Editing a nanobody against a Streptomyces sigma factor domain protein

The target is a Streptomyces protein containing an RNA polymerase sigma factor 70 region 4 type 2 domain, and the sequence shown may be only part of it.

Target: MRNESRYIQYARARSLAPGAARGVVDSVLRALVDDWPRIIMSDRPASEAWRILTRRVAAARNSPPFRDDRGTDAVHRALEGQEADVFLLRYRMSLSLEETADLMGLEVPAVTVALRKGMSDLLDPQ

Starting nanobody: EVQLVESGGGVVQPGGSLRLSCVASRIDYNIQLMAWYRQTPGNQRDWLATIFLDGSTNYADSVKGRFTVSRDNAKNTVYLQMNSLRPEDTALYYCRDVLTGYWGQGTLVTVSS

Here is the predicted structure of the unmutated complex.
């Protein structure tokens, strides 16, 4: 599955430890399989899948044993979740605008707007 | 966690040039989005320039045309080339890994005759 490795990279970028990242992504993929008829019939199946991933990653981060303490997620402290995710995918994971949009279930213009609006907030020294 | 080390600061006469370096201490970590700032006593740090992994750049109007940011990804190093220096460029210069929020300790640049 092409998205599995990208999901793991995202979980790692959100500071999950390697085992926790694998475990969370395995649970996400299982949930997608179990609910696939509903997901594929939705308006934006990729957006549904992304929502499941981000919710489970966020929940896992609330458990210190699952967190990798190497790094600071300054992006999610400074930006709203979707904008922060765009920055992580685009710049931490080096995905193109199109790849970022496809993975998140967004359109490319929404990715571009998120990058523009969020850049000044990220660069604020405070 | 990544540590950032600035170097290259010093004393220079007006009209002179300096090149600052910022080295990331973790070899297994590539700086994706690096920014340079400077700070004078009693003031906030001012953003100067940003450089992306692909080498593209943005500059504050106050330094555009005089300062140039570049990077050497193999050395995990970002540079700030400062030309035509003026006394008002005297400041403590910092690099920042924007996506992690980590700051270097700073390097002092003094421009005086």
């Amino acid at each position: 599955m092409r998205n599995e490795s990208r999901y793991i990279q995202y979980a790692r970028a959100r500071s999950l430890a390697p085992g926790a990242a694998r475990g969370v992504v395995d649970s996400v993929l299982r949930a997608l399989v179990d609910d696939w008829p509903r997901i594929i019939m939705s308006d934006r199946p990729a957006s549904e899948a992304w929502r499941i991933l981000t919710r489970r990653v966020a929940a896992a981060r609330n458990s210190p044993p699952f967190r990798d303490d190497r790094g600071t997620d300054a992006v999610h402290r400074a930006l709203e979740g979707q904008e922060a995710d765009v920055f992580l995918l685009r710049y931490r994971m080096s995905l193109s605008l199109e790849e970022t949009a496809d993975l998140m279930g967004l359109e490319v213009p929404a990715v571009t707007v998120a990058l523009r609006k969020g850049m000044s907030d990220l660069l604020d020294p405070q | 966690e990544v540590q950032l080390v600035e170097s290259g600061g010093g004393v220079v006469q007006p009209g002179g040039s300096l090149r600052l370096s910022c080295v990331a201490s973790r070899i297994d970590y590539n700086i994706q989005l690096m920014a340079w700032y400077r700070q004078t006593p009693g003031n906030q740090r001012d953003w100067l320039a940003t450089i992306f992994l692909d080498g593209s750049t943005n500059y504050a109007d106050s330094v555009k045309g005089r300062f140039t940011v570049s990077r050497d990804n193999a050395k995990n190093t970002v540079y700030l080339q400062m030309n035509s220096l003026r006394p008002e460029d005297t400041a403590l210069y910092y690099c920042r890994d924007v996506l992690t929020g980590y700051w270097g300790q700073g390097t002092l640049v003094t421009v005086s005759s």

The target's site comprises A74, V75, F87, Y91, R92, M119, L122 and L123 in helices, with D124 and P125 in a loop. Every structure and binding effect here is computed, and none is measured. Numbering is sequential along each chain rather than by an antibody scheme. Each candidate edits the binder and is compared with the parent, the best design so far.

1. Problem: Binder M34 in CDR1 has no steady target contact, while L99 in CDR3 rests against target V75, Y91 and R92. What does M34A/L99G do? Solution: The calculation strongly disfavors it. No reliable bound arrangement emerges. Removing the leucine side chain is a plausible cause, but this pair cannot separate the edits.

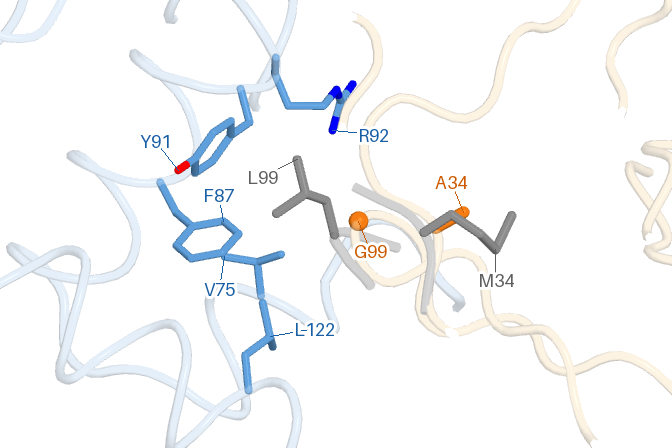
M34A/L99G near target V75, Y91 and R92, with old side chains gray, new ones orange and target residues blue. Dashes in these pictures mark polar contacts in a single prediction; only those that persist from model to model count as bonds in the text.

2. Problem: Binder V98 in CDR3 touches target L122 and L123. How does the larger V98L fare? Solution: Computed binding is about level. L98 keeps only L123, while binder Q32 gains target R92 and binder L33 gains target F87. These changes may offset each other.

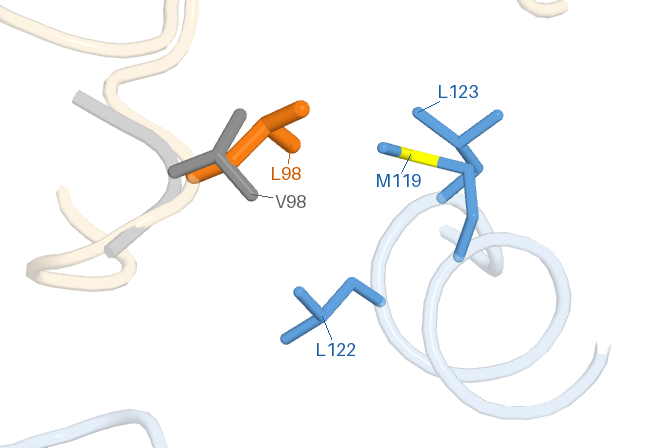
V98L beside target M119, L122 and L123.

3. Problem: Binder R96 in CDR3 hydrogen-bonds to the backbone of target L122 and D124. What follows from R96Y? Solution: It is predicted to weaken binding greatly, and the binder cannot be placed with confidence. Tyrosine probably cannot reproduce arginine's flexible reach and hydrogen bonding to backbone carbonyls.

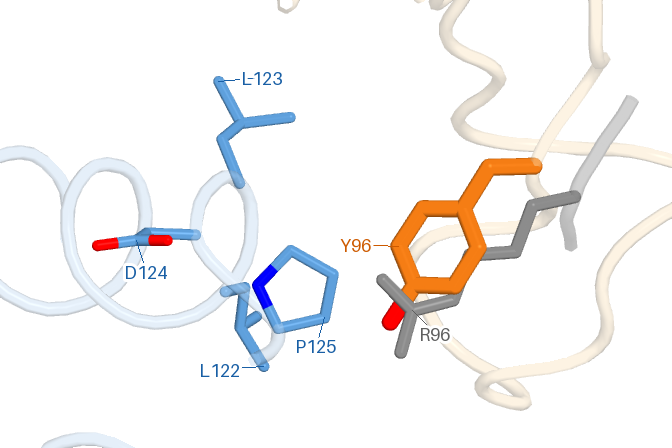
R96Y near target L122, D124 and P125.

4. Problem: Binder R26 in CDR1 makes no lasting target contact. Does R26L matter? Solution: Predicted binding is essentially unchanged. Leucine finds no steady partner either, so this position seems peripheral.

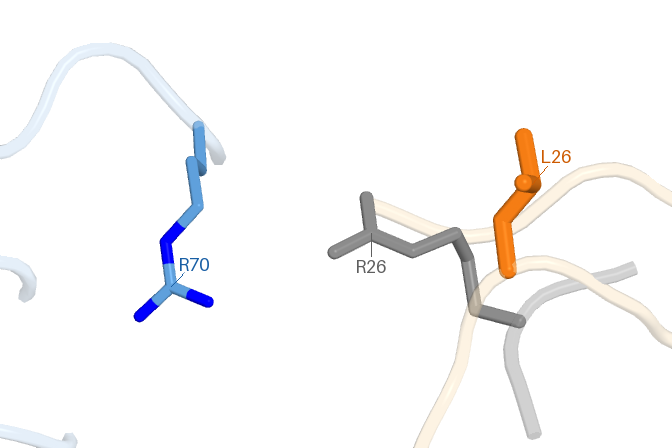
R26L shown with target R70.

5. Problem: In the binder's CDR2, T50 grazes target L123, and F52 lies against target Y91 and M119. What is the effect of T50V/F52V? Solution: The calculation is about neutral. V50 settles against L123, and V52 keeps Y91 but loses M119. Binder Q32 adds a hydrogen bond to target S94, and binder L33 reaches target F87. The gains may compensate for the missing ring.

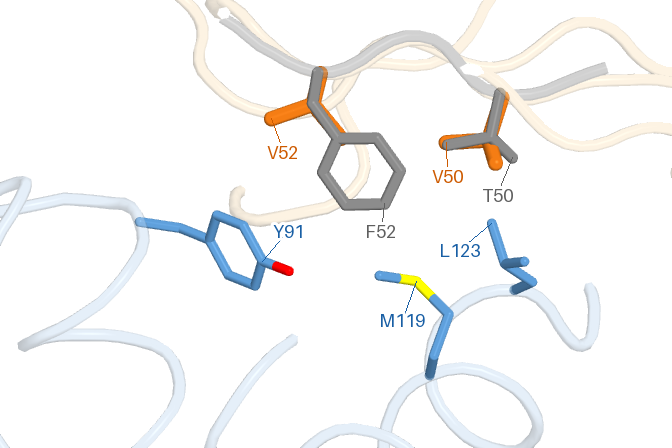
T50V/F52V with target Y91, M119 and L123.

6. Problem: Binder L99 contacts target V75, Y91 and R92. What happens with L99G alone? Solution: Computed binding goes down sharply, with no dependable placement. This edit suffices to reproduce the outcome of candidate 1. Glycine likely costs both nonpolar contact and loop rigidity.

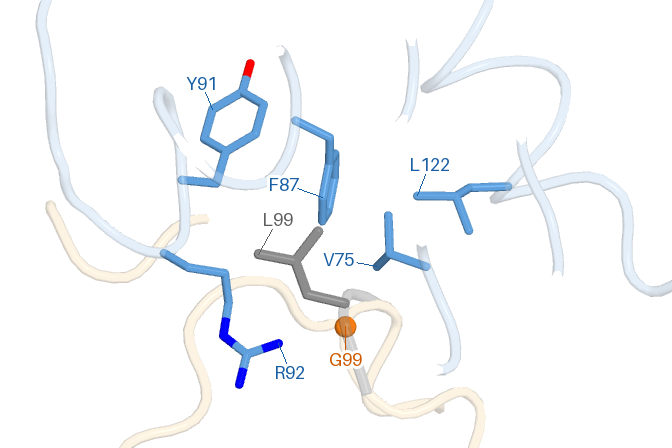
L99G near target V75, F87, Y91 and R92.

7. Problem: Can R96V stand in for the binder arginine that bonds to the backbone of target L122 and D124? Solution: The candidate is heavily disfavored by the calculation, and its position on the target is uncertain. Valine's short side chain has no hydrogen-bond donor, which probably explains the loss.

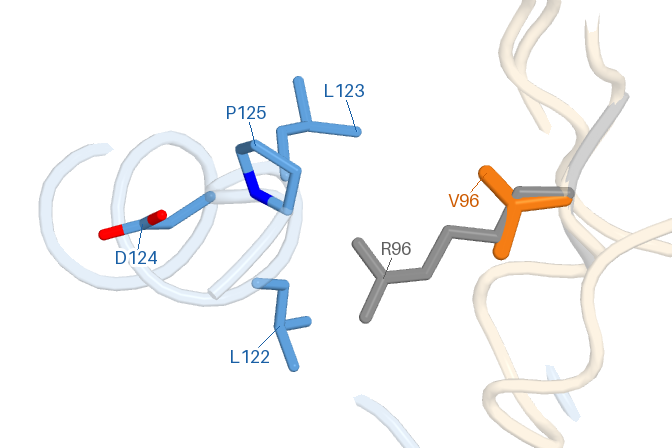
R96V laid onto the parent's pose, near target L122 and D124.

8. Problem: The ring of binder F52 meets target Y91 and M119. How does the aliphatic F52I compare? Solution: Computed binding holds roughly steady. I52 retains Y91 and gives up M119, suggesting that neither the ring nor its methionine contact is essential.

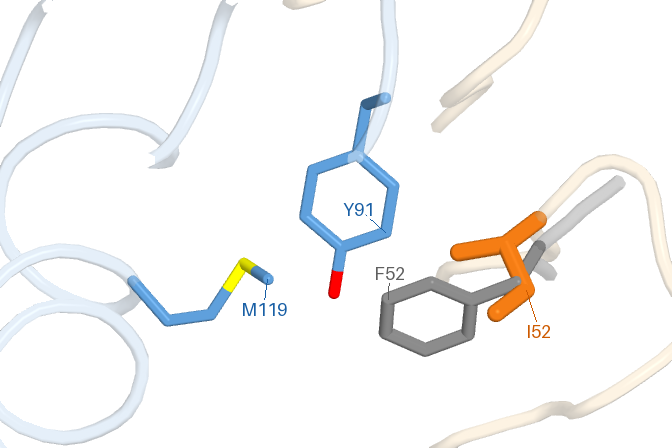
F52I beside target Y91 and M119.

9. Problem: Binder V98 touches target L122 and L123, and binder L99 touches target V75, Y91 and R92. What does V98T/L99S do? Solution: A large weakening of binding is predicted, with no trustworthy complex. Hydroxyl groups probably suit these largely nonpolar surfaces poorly, though neither edit is isolated.

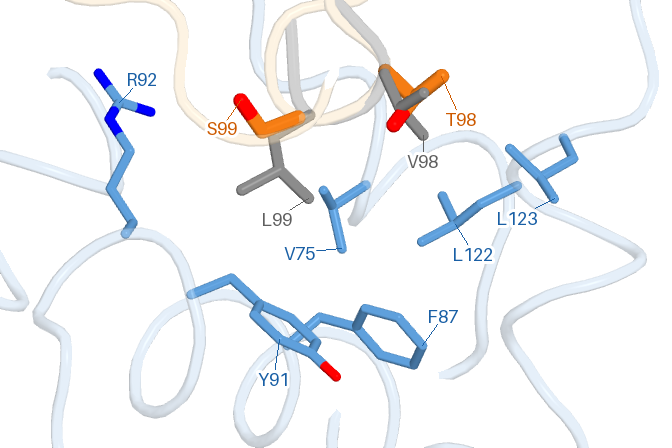
V98T/L99S laid onto the parent's pose, near target V75, Y91, L122 and L123.

10. Problem: What if the same binder pair, spanning the target from V75 to L123, undergoes V98P/L99G? Solution: The calculation disfavors this by a wide margin and finds no convincing placement. L99G does as much alone, so proline's own effect remains unknown.

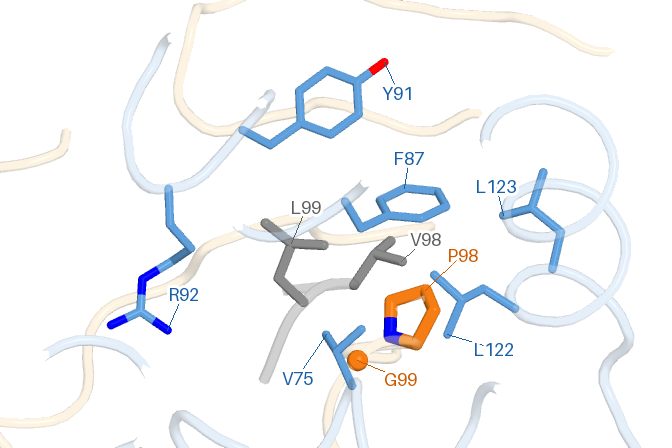
V98P/L99G with target V75, Y91, L122 and L123.

11. Problem: F52E puts a charged side chain where the binder's ring meets target Y91 and M119. How does binding respond? Solution: It is predicted to strengthen, and this candidate becomes the parent. E52 loses M119 but still lies against Y91 and now hydrogen-bonds to it. A carboxylate can accept a bond from tyrosine's hydroxyl, which may explain why it succeeds where isoleucine only matches phenylalanine.

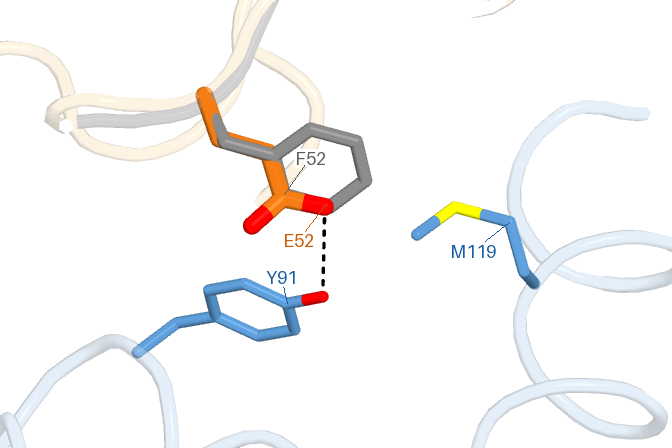
F52E beside target Y91 and M119.

12. Problem: Binder L33 in CDR1 contacts target M119, and binder T100 in CDR3 contacts target T72. What comes of L33N/T100S? Solution: Computed binding goes down steeply, and the bound arrangement becomes unreliable. A polar amide may be a poor neighbor for methionine, but the loss of threonine's methyl group could also contribute.

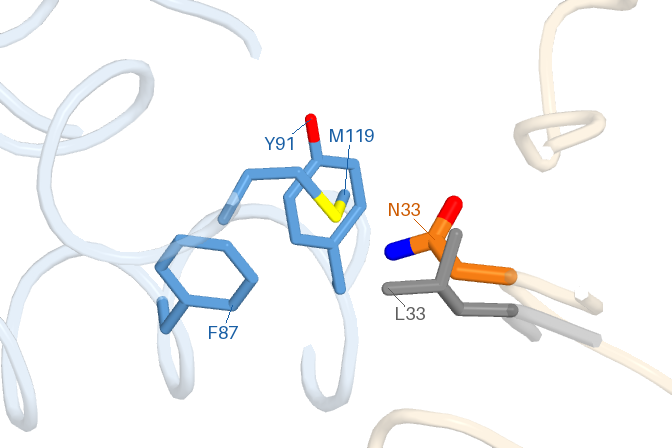
L33N near target F87, Y91 and M119.

13. Problem: In the current parent, binder L99 touches target V75 and Y91. What does L99V change? Solution: Predicted binding stays much the same. V99 contacts both, plus target R92, and its backbone hydrogen-bonds to that of target A74. Binder Y102 also gains target T72. Unlike glycine, valine apparently retains enough nonpolar bulk, although the added contacts bring no clear benefit.

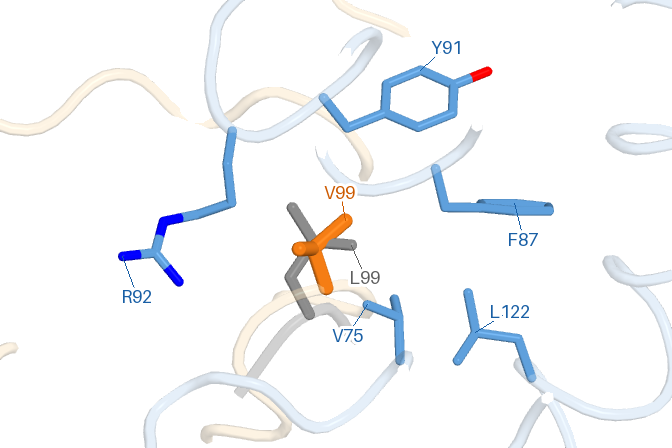
L99V near target V75, Y91 and R92.

14. Problem: Binder Y102 in CDR3 leans on target G71. How does Y102Q fare? Solution: The calculation shows no clear preference. Q102 has no steady target contact, so the ring's contribution is probably small.

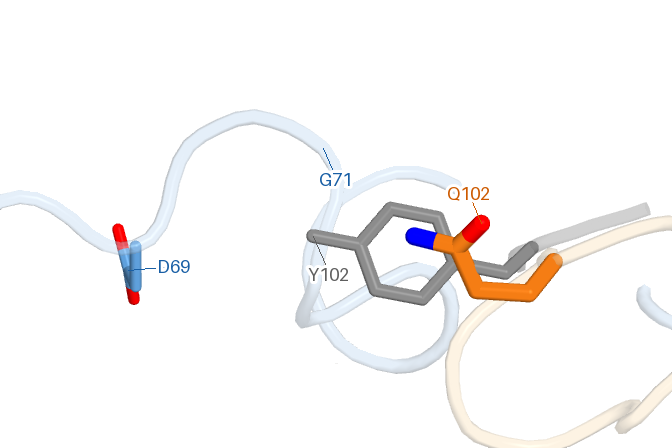
Y102Q with target D69 and G71.

15. Problem: Binder Y29 in CDR1 brushes target R92, and binder R96 now bonds to the backbone of target L122. What does Y29D/R96Y do? Solution: It is predicted to weaken binding. Neither new residue holds a target contact, and binder V98 loses target L123. Losing arginine is the likely cause, given candidate 3. The drop is milder here, but both the parent and position 29 differ, leaving the reason unclear.

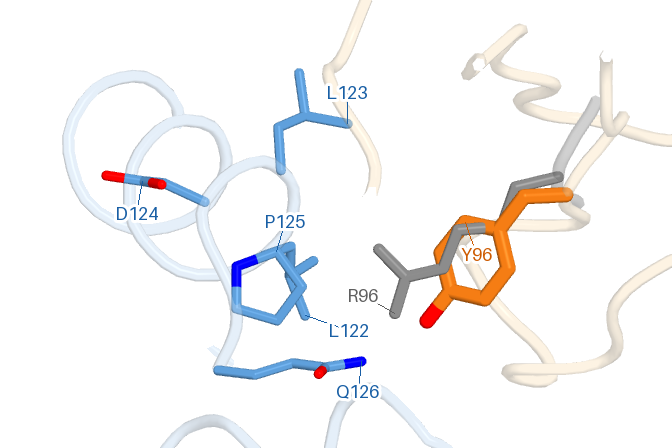
R96Y near target L122, D124 and Q126.

16. Problem: Y29F removes the hydroxyl from the binder ring that skims target R92. What results? Solution: Computed binding scarcely moves. F29 makes fuller contact with R92, yet this apparently adds little.

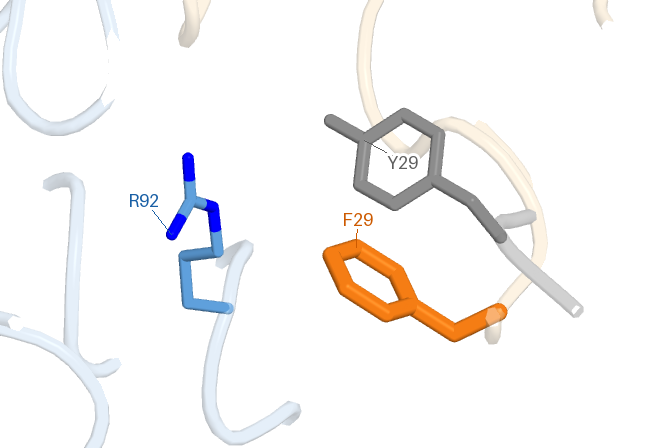
Y29F beside target R92.

17. Problem: R96N offers a polar amide in place of the binder arginine bonded to the backbone of target L122. How does it compare? Solution: The calculation strongly disfavors it and cannot settle on a placement. Asparagine can donate hydrogen bonds, so arginine's length or charge probably matters too.

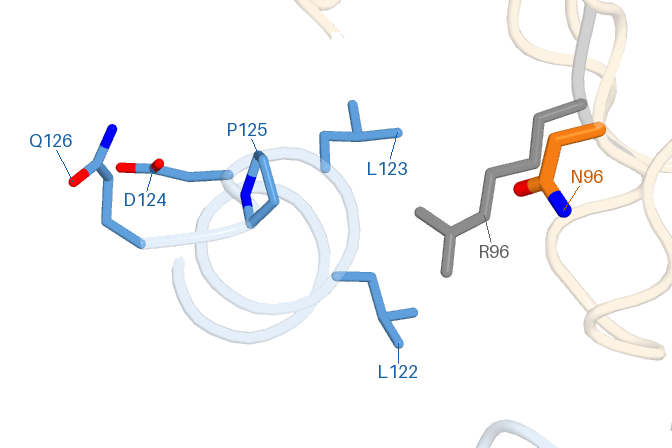
R96N near target L122, D124 and P125.

18. Problem: Binder L33 touches target M119, and binder T100 touches target T72. What is the effect of L33I/T100D? Solution: Computed binding goes up greatly, making this the new parent. I33 keeps M119 and adds target Y91, while D100 forms a salt bridge with target R92. Binder L99 loses target V75. Better nonpolar fit and charge pairing are both plausible causes, and neither edit is tested alone.

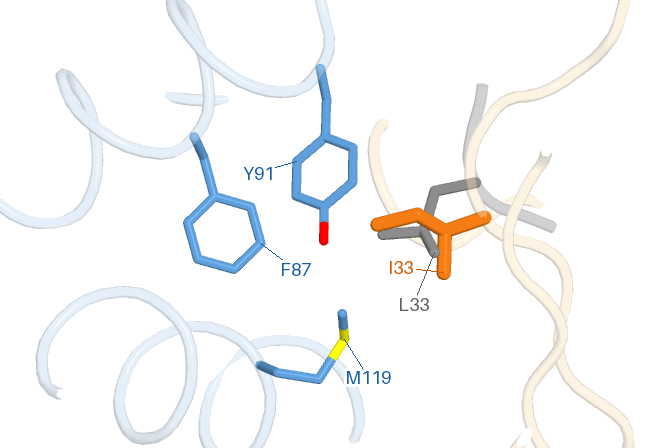
L33I near target F87, Y91 and M119.

The best design overall carries L33I/F52E/T100D. It is strongly favored over the start by the calculation, and its modelled interface is moderately confident.

Final nanobody: EVQLVESGGGVVQPGGSLRLSCVASRIDYNIQIMAWYRQTPGNQRDWLATIELDGSTNYADSVKGRFTVSRDNAKNTVYLQMNSLRPEDTALYYCRDVLDGYWGQGTLVTVSS

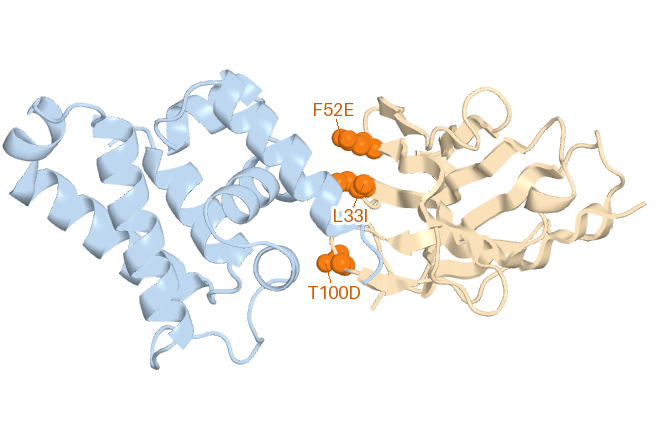
The final complex, with the target pale blue, the binder pale orange and side chains that differ from the start as orange spheres.

For this target, the predictions favor a nonpolar center with well-placed polar partners. Binder position 96 needs arginine, which reaches the backbone of target L122. Position 99 needs a nonpolar side chain, leucine or valine, near target Y91 and R92. Position 98 accepts valine or leucine against target L123. Glutamate at binder position 52 suits target Y91, and isoleucine at 33 together with aspartate at 100 suits target Y91, M119 and R92.

Binder Q32 also touches target Y91, while framework Y37, R45, W47 and W103 cover target L123 and P125, although no edit tests these residues. Binder positions 26, 29 and 102 appear tolerant of the single edits tried. The predictions argue against replacing R96, putting glycine at 99, or making the polar paired edits V98T/L99S and L33N/T100S.